Side-chain changes in a nanobody against a Faecalicoccus acidiformans MarR family regulator

Target, a DNA-binding MarR family transcriptional regulator: MAKYKERYFLQVDRGVFDSDYKDLTPSACKVYFMLCELEHRFCTDDSNYFFRTNEDLAEDTGLNISTVKRAKKELVEKKYVKTFPIHFQKVATKTRSKKKVTAYRILKRGSV

Starting nanobody: EVQLVESGGGLVQAGGSLRLSCVASGITIRHNLMAWYRQPPGNERDWVATIVGKRTFYADSVKGRFTVSRDNAKNTLYLQMNSLEPEDTATYYCWDFDNEIWGQGTLVTVSS

The predicted pose of the binder on its target:
């Protein structure tokens, strides 16, 4: 029988709930929540940006790629996040896959 | 007043090198996502390189030839351009993604 262990918590900016939260699609909410977790996991002291591929984010959320892309667009348009796409037009790599990485910054939506 | 000022452009022979500078005033660029773009004559601007924190990213067309760097003490962004080709001819712009501000641009002309 598994014993209870102290939970690791994610702090969420409560200002999200004072804005357009009720108008977000469920997929956008799912992606936003995961982006907050990724910020906590990967953000360093040298910037407020973290990086994730669309493929990794789809795996993180359990959504397909097209749903992830649509959710990202919604979050950007509604000012939940800023993104900067790093595009590789032609990848000369040891693999055949193209690499596209997005830099994410989660925008503050209220005072804390 | 926030300002980005590019310099270091000029006429150079194919195969040559140039170093562009972008001096920021009124803001500190240390933690910002900074980028270089270029606009070839008669064309749309194209992304060239990005620096954020210790990470750098490059368009495939310039990878291995161009190096973006930042001197935080001088609040200056650099683009070292080696092995220049006529196709690199463009006006080069510095971009601060965090503040959404462009520099005025510096012209680079690469002759054969």
């Amino acid at each position: 029988m598994a014993k209870y262990k102290e939970r690791y918590f994610l702090q969420v900016d409560r200002g999200v709930f004072d804005s357009d939260y009720k108008d977000l699609t469920p997929s956008a909410c799912k992606v936003y929540f995961m982006l907050c977790e990724l910020e906590h996991r990967f953000c360093t002291d040298d910037s407020n940006y973290f990086f994730r591929t669309n493929e990794d984010l789809a795996e993180d959320t359990g959504l397909n790629i097209s749903t992830v892309k649509r959710a990202k667009k919604e979050l950007v348009e509604k000012k939940y996040v800023k993104t900067f796409p790093i595009h590789f037009q032609k990848v000369a790599t040891k693999t055949r896959s193209k690499k596209k990485v997005t830099a994410y910054r989660i925008l503050k939506r209220g005072s804390v | 007043e926030v300002q980005l000022v590019e310099s270091g452009g000029g006429l150079v022979q194919a195969g040559g090198s140039l170093r562009l500078s972008c001096v920021a005033s009124g803001i500190t660029i240390r933690h910002n996502l900074m980028a270089w773009y270029r606009q070839p004559p008669g064309n749309e601007r194209d992304w060239v390189a990005t620096i954020v924190g210790k990470r750098t990213f490059y368009a495939d067309s310039v990878k291995g030839r161009f190096t973006v760097s930042r001197d935080n003490a001088k609040n200056t962004l650099y683009l070292q351009m080696n092995s220049l080709e006529p196709e690199d001819t463009a006006t080069y712009y510095c971009w601060d993604f965090d503040n959404e501000i462009w520099g005025q641009g510096t012209l680079v002309t690469v002759s054969s």

The target site includes a polar loop from Thr44 to Asn48, a largely aromatic patch (Tyr49, Phe51, Phe84, Ile86, Phe88), and the basic residues Lys82 and Arg105. Numbering is sequential along each chain and follows no antibody scheme. All structures and binding outcomes here are computed, and none is measured.

1. In the phenylalanine 97 to glycine variant, predicted recognition of the target is about intact. Phe97, in CDR3, rests against target Tyr49, Lys82, Thr83 and Phe84. Glycine keeps only the backbone hydrogen bond to Lys82, while binder Trp95 picks up Phe84, which may compensate. The starting sequence stays as the working design.

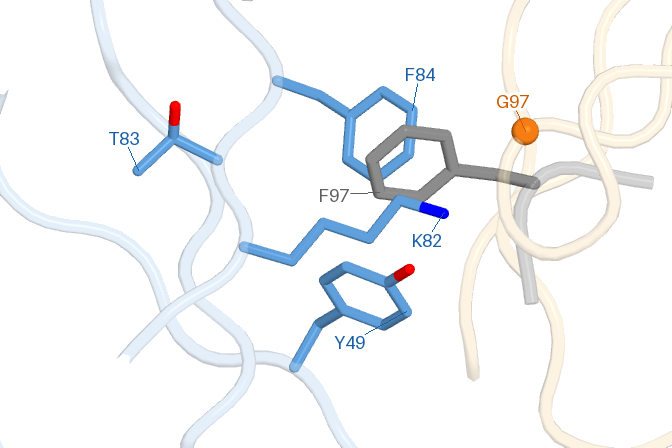
Phenylalanine 97 to glycine, with the old side chain gray, the new residue orange, and target Tyr49, Lys82, Thr83 and Phe84 blue. Dashes in these pictures mark polar contacts in a single prediction; the text goes by what most predictions agree on, which may be fewer bonds.

2. With isoleucine 29 to leucine, arginine 55 to tyrosine and phenylalanine 97 to histidine, the interface is expected to become stronger. Position 29 in CDR1 makes no lasting contact either way, and position 55 in CDR2 stays against target Phe51. His97 still touches target Tyr49, Lys82 and Phe84, but trades the hydrogen bond to Lys82 for one to the Thr83 backbone. No single change can take the credit, and all three are carried forward.

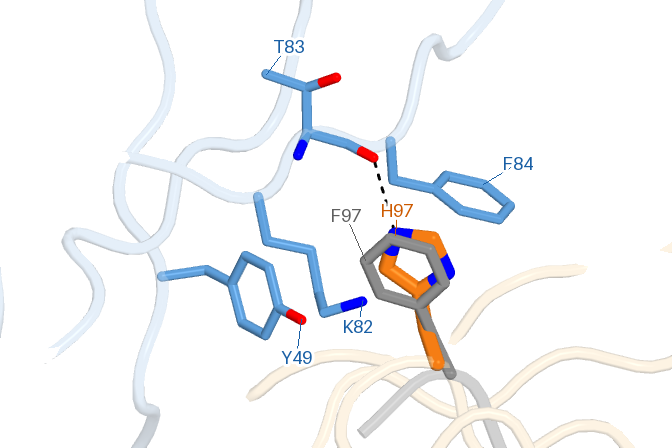
Phenylalanine 97 to histidine, beside target Tyr49, Lys82, Thr83 and Phe84.

3. Predicted binding after leucine 33 to alanine, valine 52 to leucine and tyrosine 55 to isoleucine is far weaker. The original three together cover target Tyr49, Phe51 and Phe84. Reshaping them may spoil that fit, but the variant cannot be placed reliably, so its contacts are unknown. The changes are dropped.

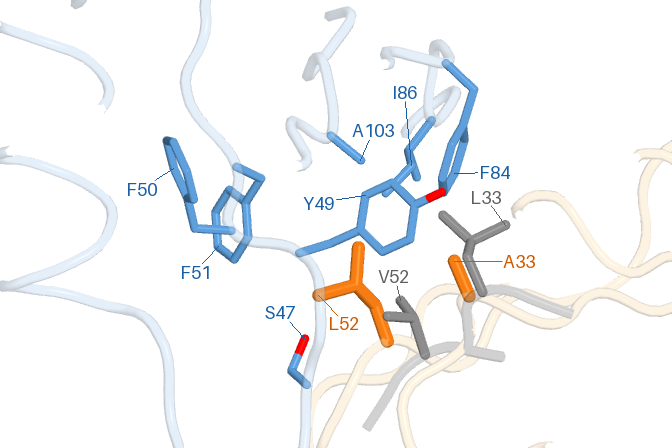
Valine 52 to leucine and leucine 33 to alanine, near target Tyr49, Phe51 and Phe84.

4. According to the prediction, histidine 31 to glutamate, leucine 33 to isoleucine and threonine 50 to tyrosine make the binder much worse at holding the target. Beforehand, His31 bonds to the backbone of target Asp45, Asp46 and Asn48, while Leu33 and Thr50 share target Phe84. No trustworthy complex emerges afterward. Charge repulsion at the loop or crowding at Phe84 could contribute, and none of the changes is kept.

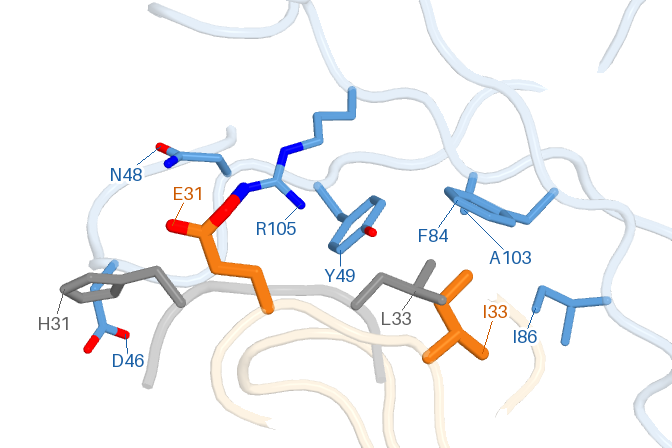
Histidine 31 to glutamate and leucine 33 to isoleucine, near target Asp46, Asn48, Tyr49 and Phe84.

5. Introduced alone, histidine 31 to arginine improves predicted binding. Arg31 hydrogen-bonds to the backbone of target Asp45 and Ser47 and adds bonds to Asn48. Its CDR1 neighbours join in, Arg30 at Asp45 and Asn32 at Asn48. The likely gain is a closer fit between the two loops. Arg31 enters the working design.

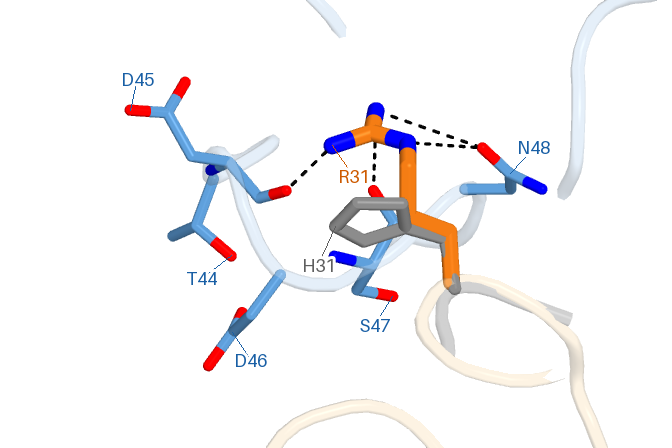
Histidine 31 to arginine, along target Thr44 to Asn48.

6. In the histidine 97 to asparagine variant, modelled recognition is better. Asn97 keeps the bond to the target Thr83 backbone and the contact with Phe84, and now hydrogen-bonds to Tyr49. Binder Asp98 and Glu100 also settle against target Arg105 and Lys82, respectively. A compact amide seems to suit the polar groups here, and it is kept.

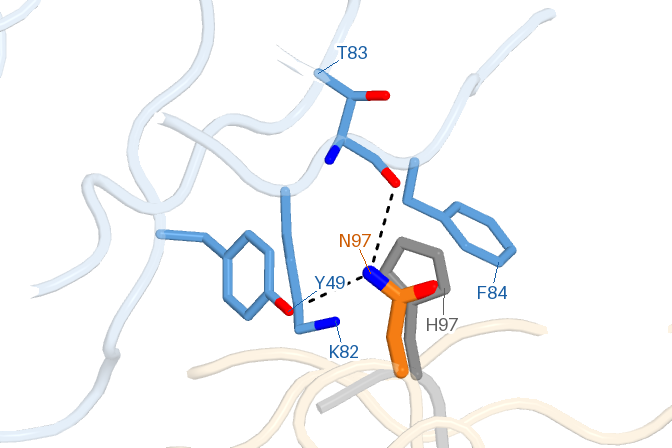
Histidine 97 to asparagine, beside target Tyr49, Lys82, Thr83 and Phe84.

7. Under arginine 31 to serine, glycine 53 to aspartate and phenylalanine 57 to isoleucine, the computed interface becomes far weaker. There is no dependable structure to inspect. Serine may be too short to replace Arg31 along the target loop, Asp53 would put negative charge near target Asp46, and isoleucine removes a ring from target Phe51, Ile86 and Phe88. All three are discarded.

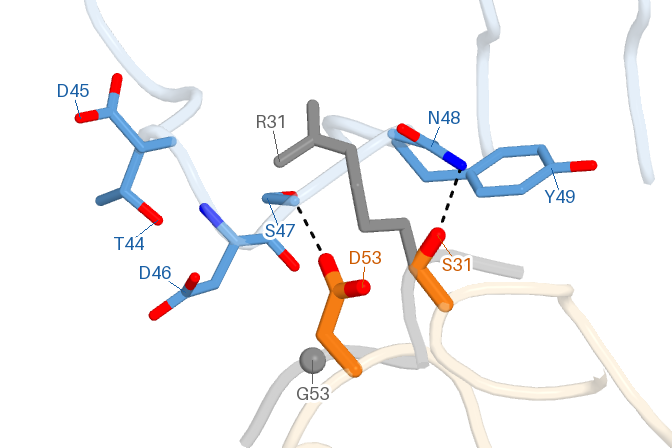
Arginine 31 to serine and glycine 53 to aspartate, along target Thr44 to Tyr49.

8. Predicted binding after asparagine 97 to phenylalanine is far weaker. The ring regains its starting contacts but gives up the hydrogen bonds to target Tyr49 and Thr83, and binder Ala35 loses target Phe84. Those bonds appear to be worth more than bulk, so Asn97 stays.

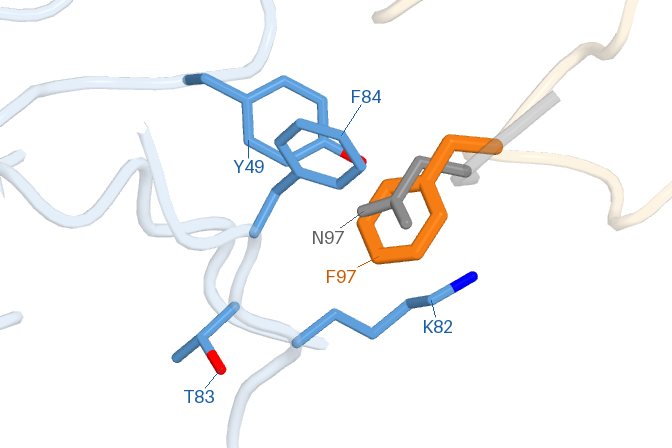
Asparagine 97 to phenylalanine, beside target Tyr49, Lys82, Thr83 and Phe84.

9. According to the prediction, threonine 28 to aspartate, arginine 31 to histidine and tyrosine 55 to arginine leave the binder about as good at holding the target. Position 28 has no stable contact, and position 55 keeps target Phe51. His31 retreats to target Asp46 and gains a backbone bond to Arg105, while neighbouring bonds to Asp45 and Asn48 disappear. The contacts do not explain why this costs so little. The working design is unchanged.

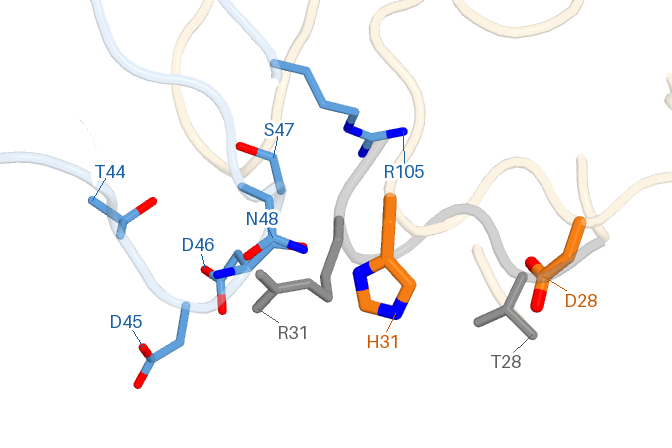
Arginine 31 to histidine and threonine 28 to aspartate, with target Thr44 to Asn48 and Arg105.

10. In this binder, arginine 31 to glycine impairs predicted binding. The main-chain bonds to target Asn48 survive, but all side-chain contacts go, as does the bond from binder Arg30 to target Asp45. Backbone pairing alone seems insufficient, and Arg31 stays.

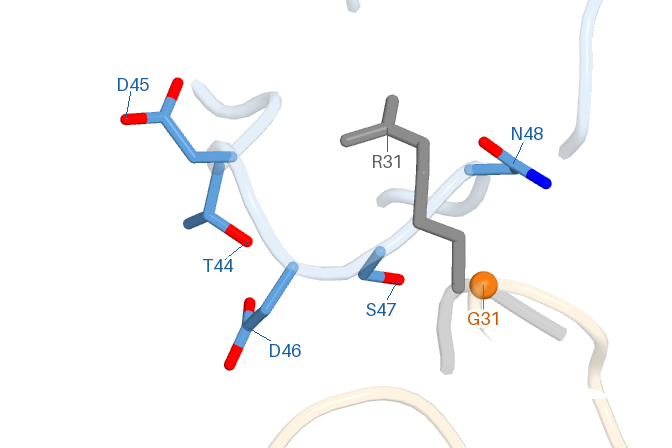
Arginine 31 to glycine, along target Thr44 to Asn48.

11. In the arginine 31 to leucine variant, predicted recognition is essentially intact. Leucine lacks arginine's side-chain hydrogen bonds, yet lies against target Asp46, Ser47 and Asn48 and preserves the main-chain bonds to Asn48. This suggests that covering the loop can serve without a positive charge. Leucine is not adopted.

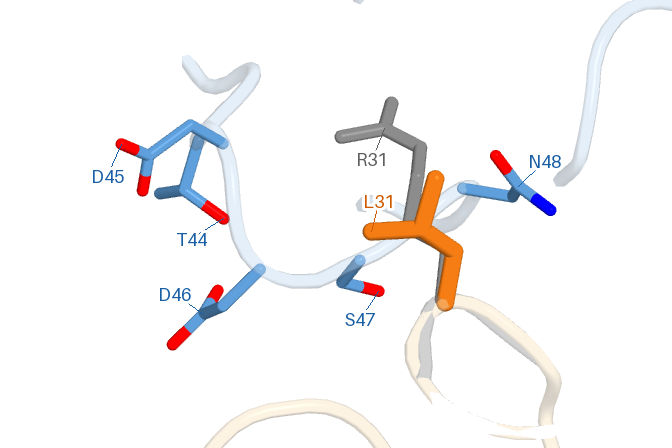
Arginine 31 to leucine, along target Thr44 to Asn48.

12. Under tyrosine 58 to isoleucine, the interface is expected to be neither stronger nor weaker. Neither residue at this CDR2 position steadily touches the target, which probably explains the tolerance. Tyr58 stays.

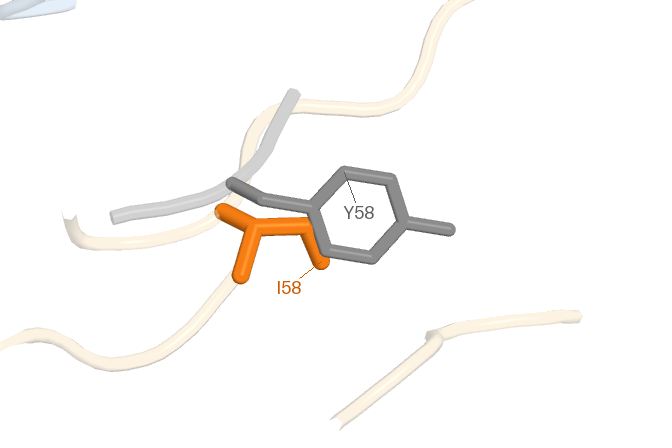
Tyrosine 58 to isoleucine, with no target residue near enough to draw.

13. Modelled binding after threonine 50 to isoleucine, tyrosine 55 to phenylalanine and phenylalanine 57 to leucine is weaker. Ile50 reaches target Ile86 as well as Phe84, and Phe55 keeps target Phe51. Leu57 holds Ile86 and Phe88 but loses Phe51. CDR2 gains contacts with the polar loop while CDR1 and CDR3 shed some, so the cause is hard to assign. The set is dropped.

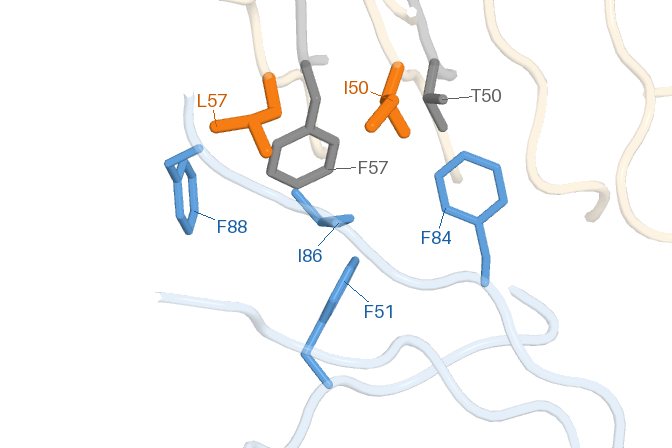
Phenylalanine 57 to leucine and threonine 50 to isoleucine, with target Phe51, Phe84, Ile86 and Phe88.

14. According to the prediction, arginine 31 to histidine makes the binder worse at holding the target. Histidine bonds to the backbone of target Asp45 and Asp46 but misses Thr44, Ser47 and Asn48, and binder Arg30 and Asn32 lose their bonds. This agrees with trial 5 and suggests that the accompanying changes in trial 9 offset the cost. Arg31 remains.

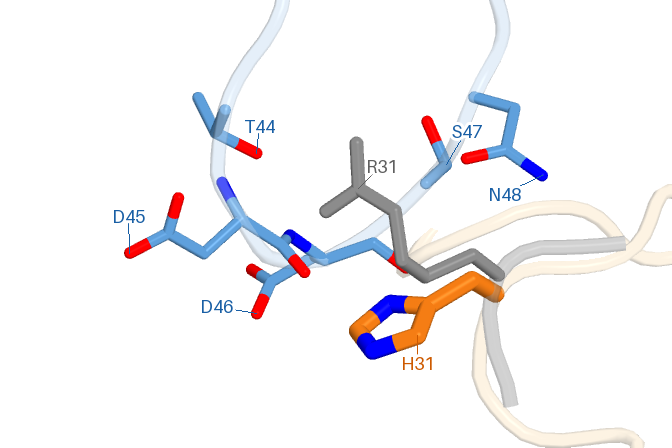
Arginine 31 to histidine, along target Thr44 to Asn48.

15. Introduced alone, leucine 33 to valine severely impairs predicted binding. Leu33 in CDR1 spans target Tyr49 and Phe84, and the variant has no reliable placement. Shorter, beta-branched valine may fail to fill that space. Trials 3 and 4 also replace this leucine and fare similarly. Leu33 stays.

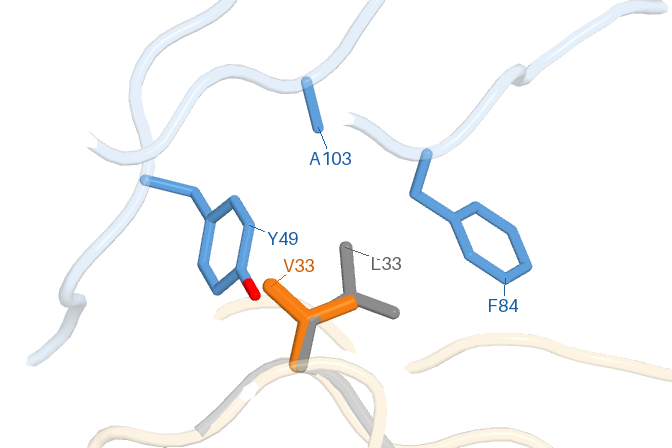
Leucine 33 to valine, overlaid on the working design's pose, with target Tyr49, Phe84 and Ala103.

16. In the tyrosine 55 to arginine variant, computed recognition is about the same. Both side chains lie against target Phe51, so a ring appears unnecessary here. The working design keeps Tyr55.

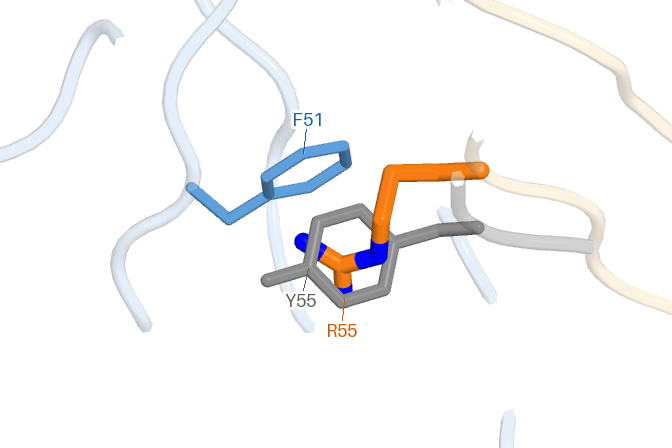
Tyrosine 55 to arginine, beside target Phe51.

17. Under aspartate 98 to valine, the predicted interface becomes far weaker. Asp98 in CDR3 forms a salt bridge with target Arg105 and hydrogen bonds with Asn48 and Tyr49. Valine still touches Tyr49 and Arg105 but makes none of those bonds, and binder Arg31 loses part of its hold on the loop. The carboxylate probably ties these regions together, and Asp98 stays.

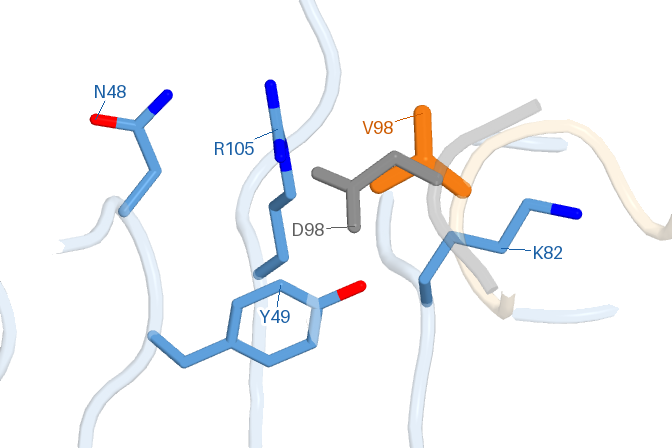
Aspartate 98 to valine, with target Asn48, Tyr49, Lys82 and Arg105.

18. Predicted binding after tyrosine 58 to glutamate is about the same. The position again makes no lasting target contact. As in trial 12, binder Arg31 stops resting against target Asp45 at no evident cost. The change is not kept.

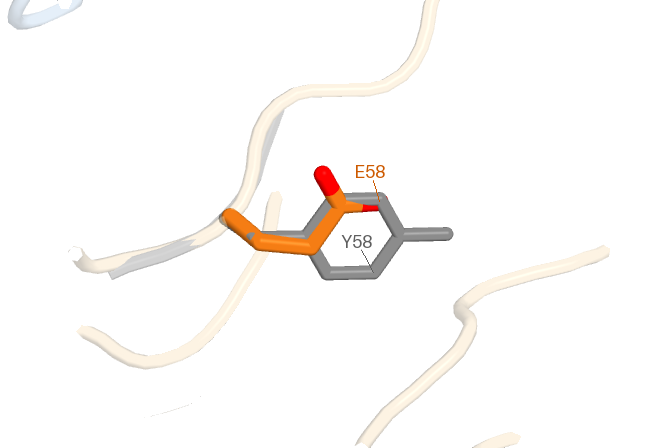
Tyrosine 58 to glutamate, with no target residue near enough to draw.

The best design overall carries isoleucine 29 to leucine, histidine 31 to arginine, arginine 55 to tyrosine and phenylalanine 97 to asparagine. It is predicted to bind far better than the start, with moderate confidence in the modelled interface.

Final sequence: EVQLVESGGGLVQAGGSLRLSCVASGITLRRNLMAWYRQPPGNERDWVATIVGKYTFYADSVKGRFTVSRDNAKNTLYLQMNSLEPEDTATYYCWDNDNEIWGQGTLVTVSS

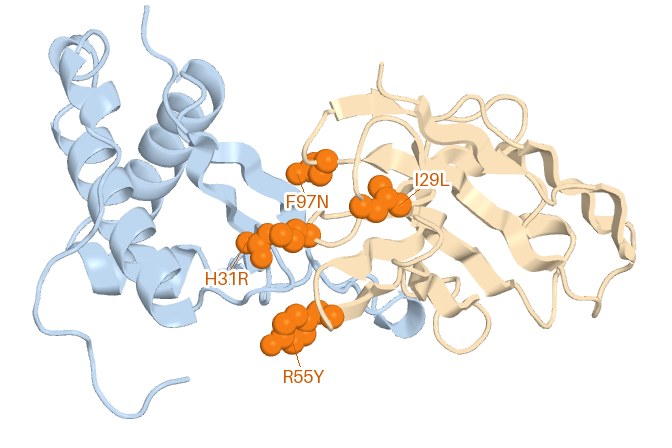
The whole final complex, with the target pale blue, the binder pale orange and side chains that differ from the start as orange spheres.

For this target, the predictions favor a binder with leucine at 33 against target Tyr49 and Phe84, aspartate at 98 paired with target Arg105, and asparagine at 97 bonding to target Tyr49 and Thr83. At 31 they favor a side chain that covers the polar loop while the backbone pairs with target Asn48, as arginine and leucine both do. Binder Val52 and Phe57 on the aromatic patch and Glu100 at target Lys82 complete the main contacts, though none is tested alone. Position 55 accepts tyrosine or arginine, and 58 tolerates both replacements tried. The predictions argue against valine at 33 or 98, phenylalanine at 97, and glycine or histidine as a lone change at 31.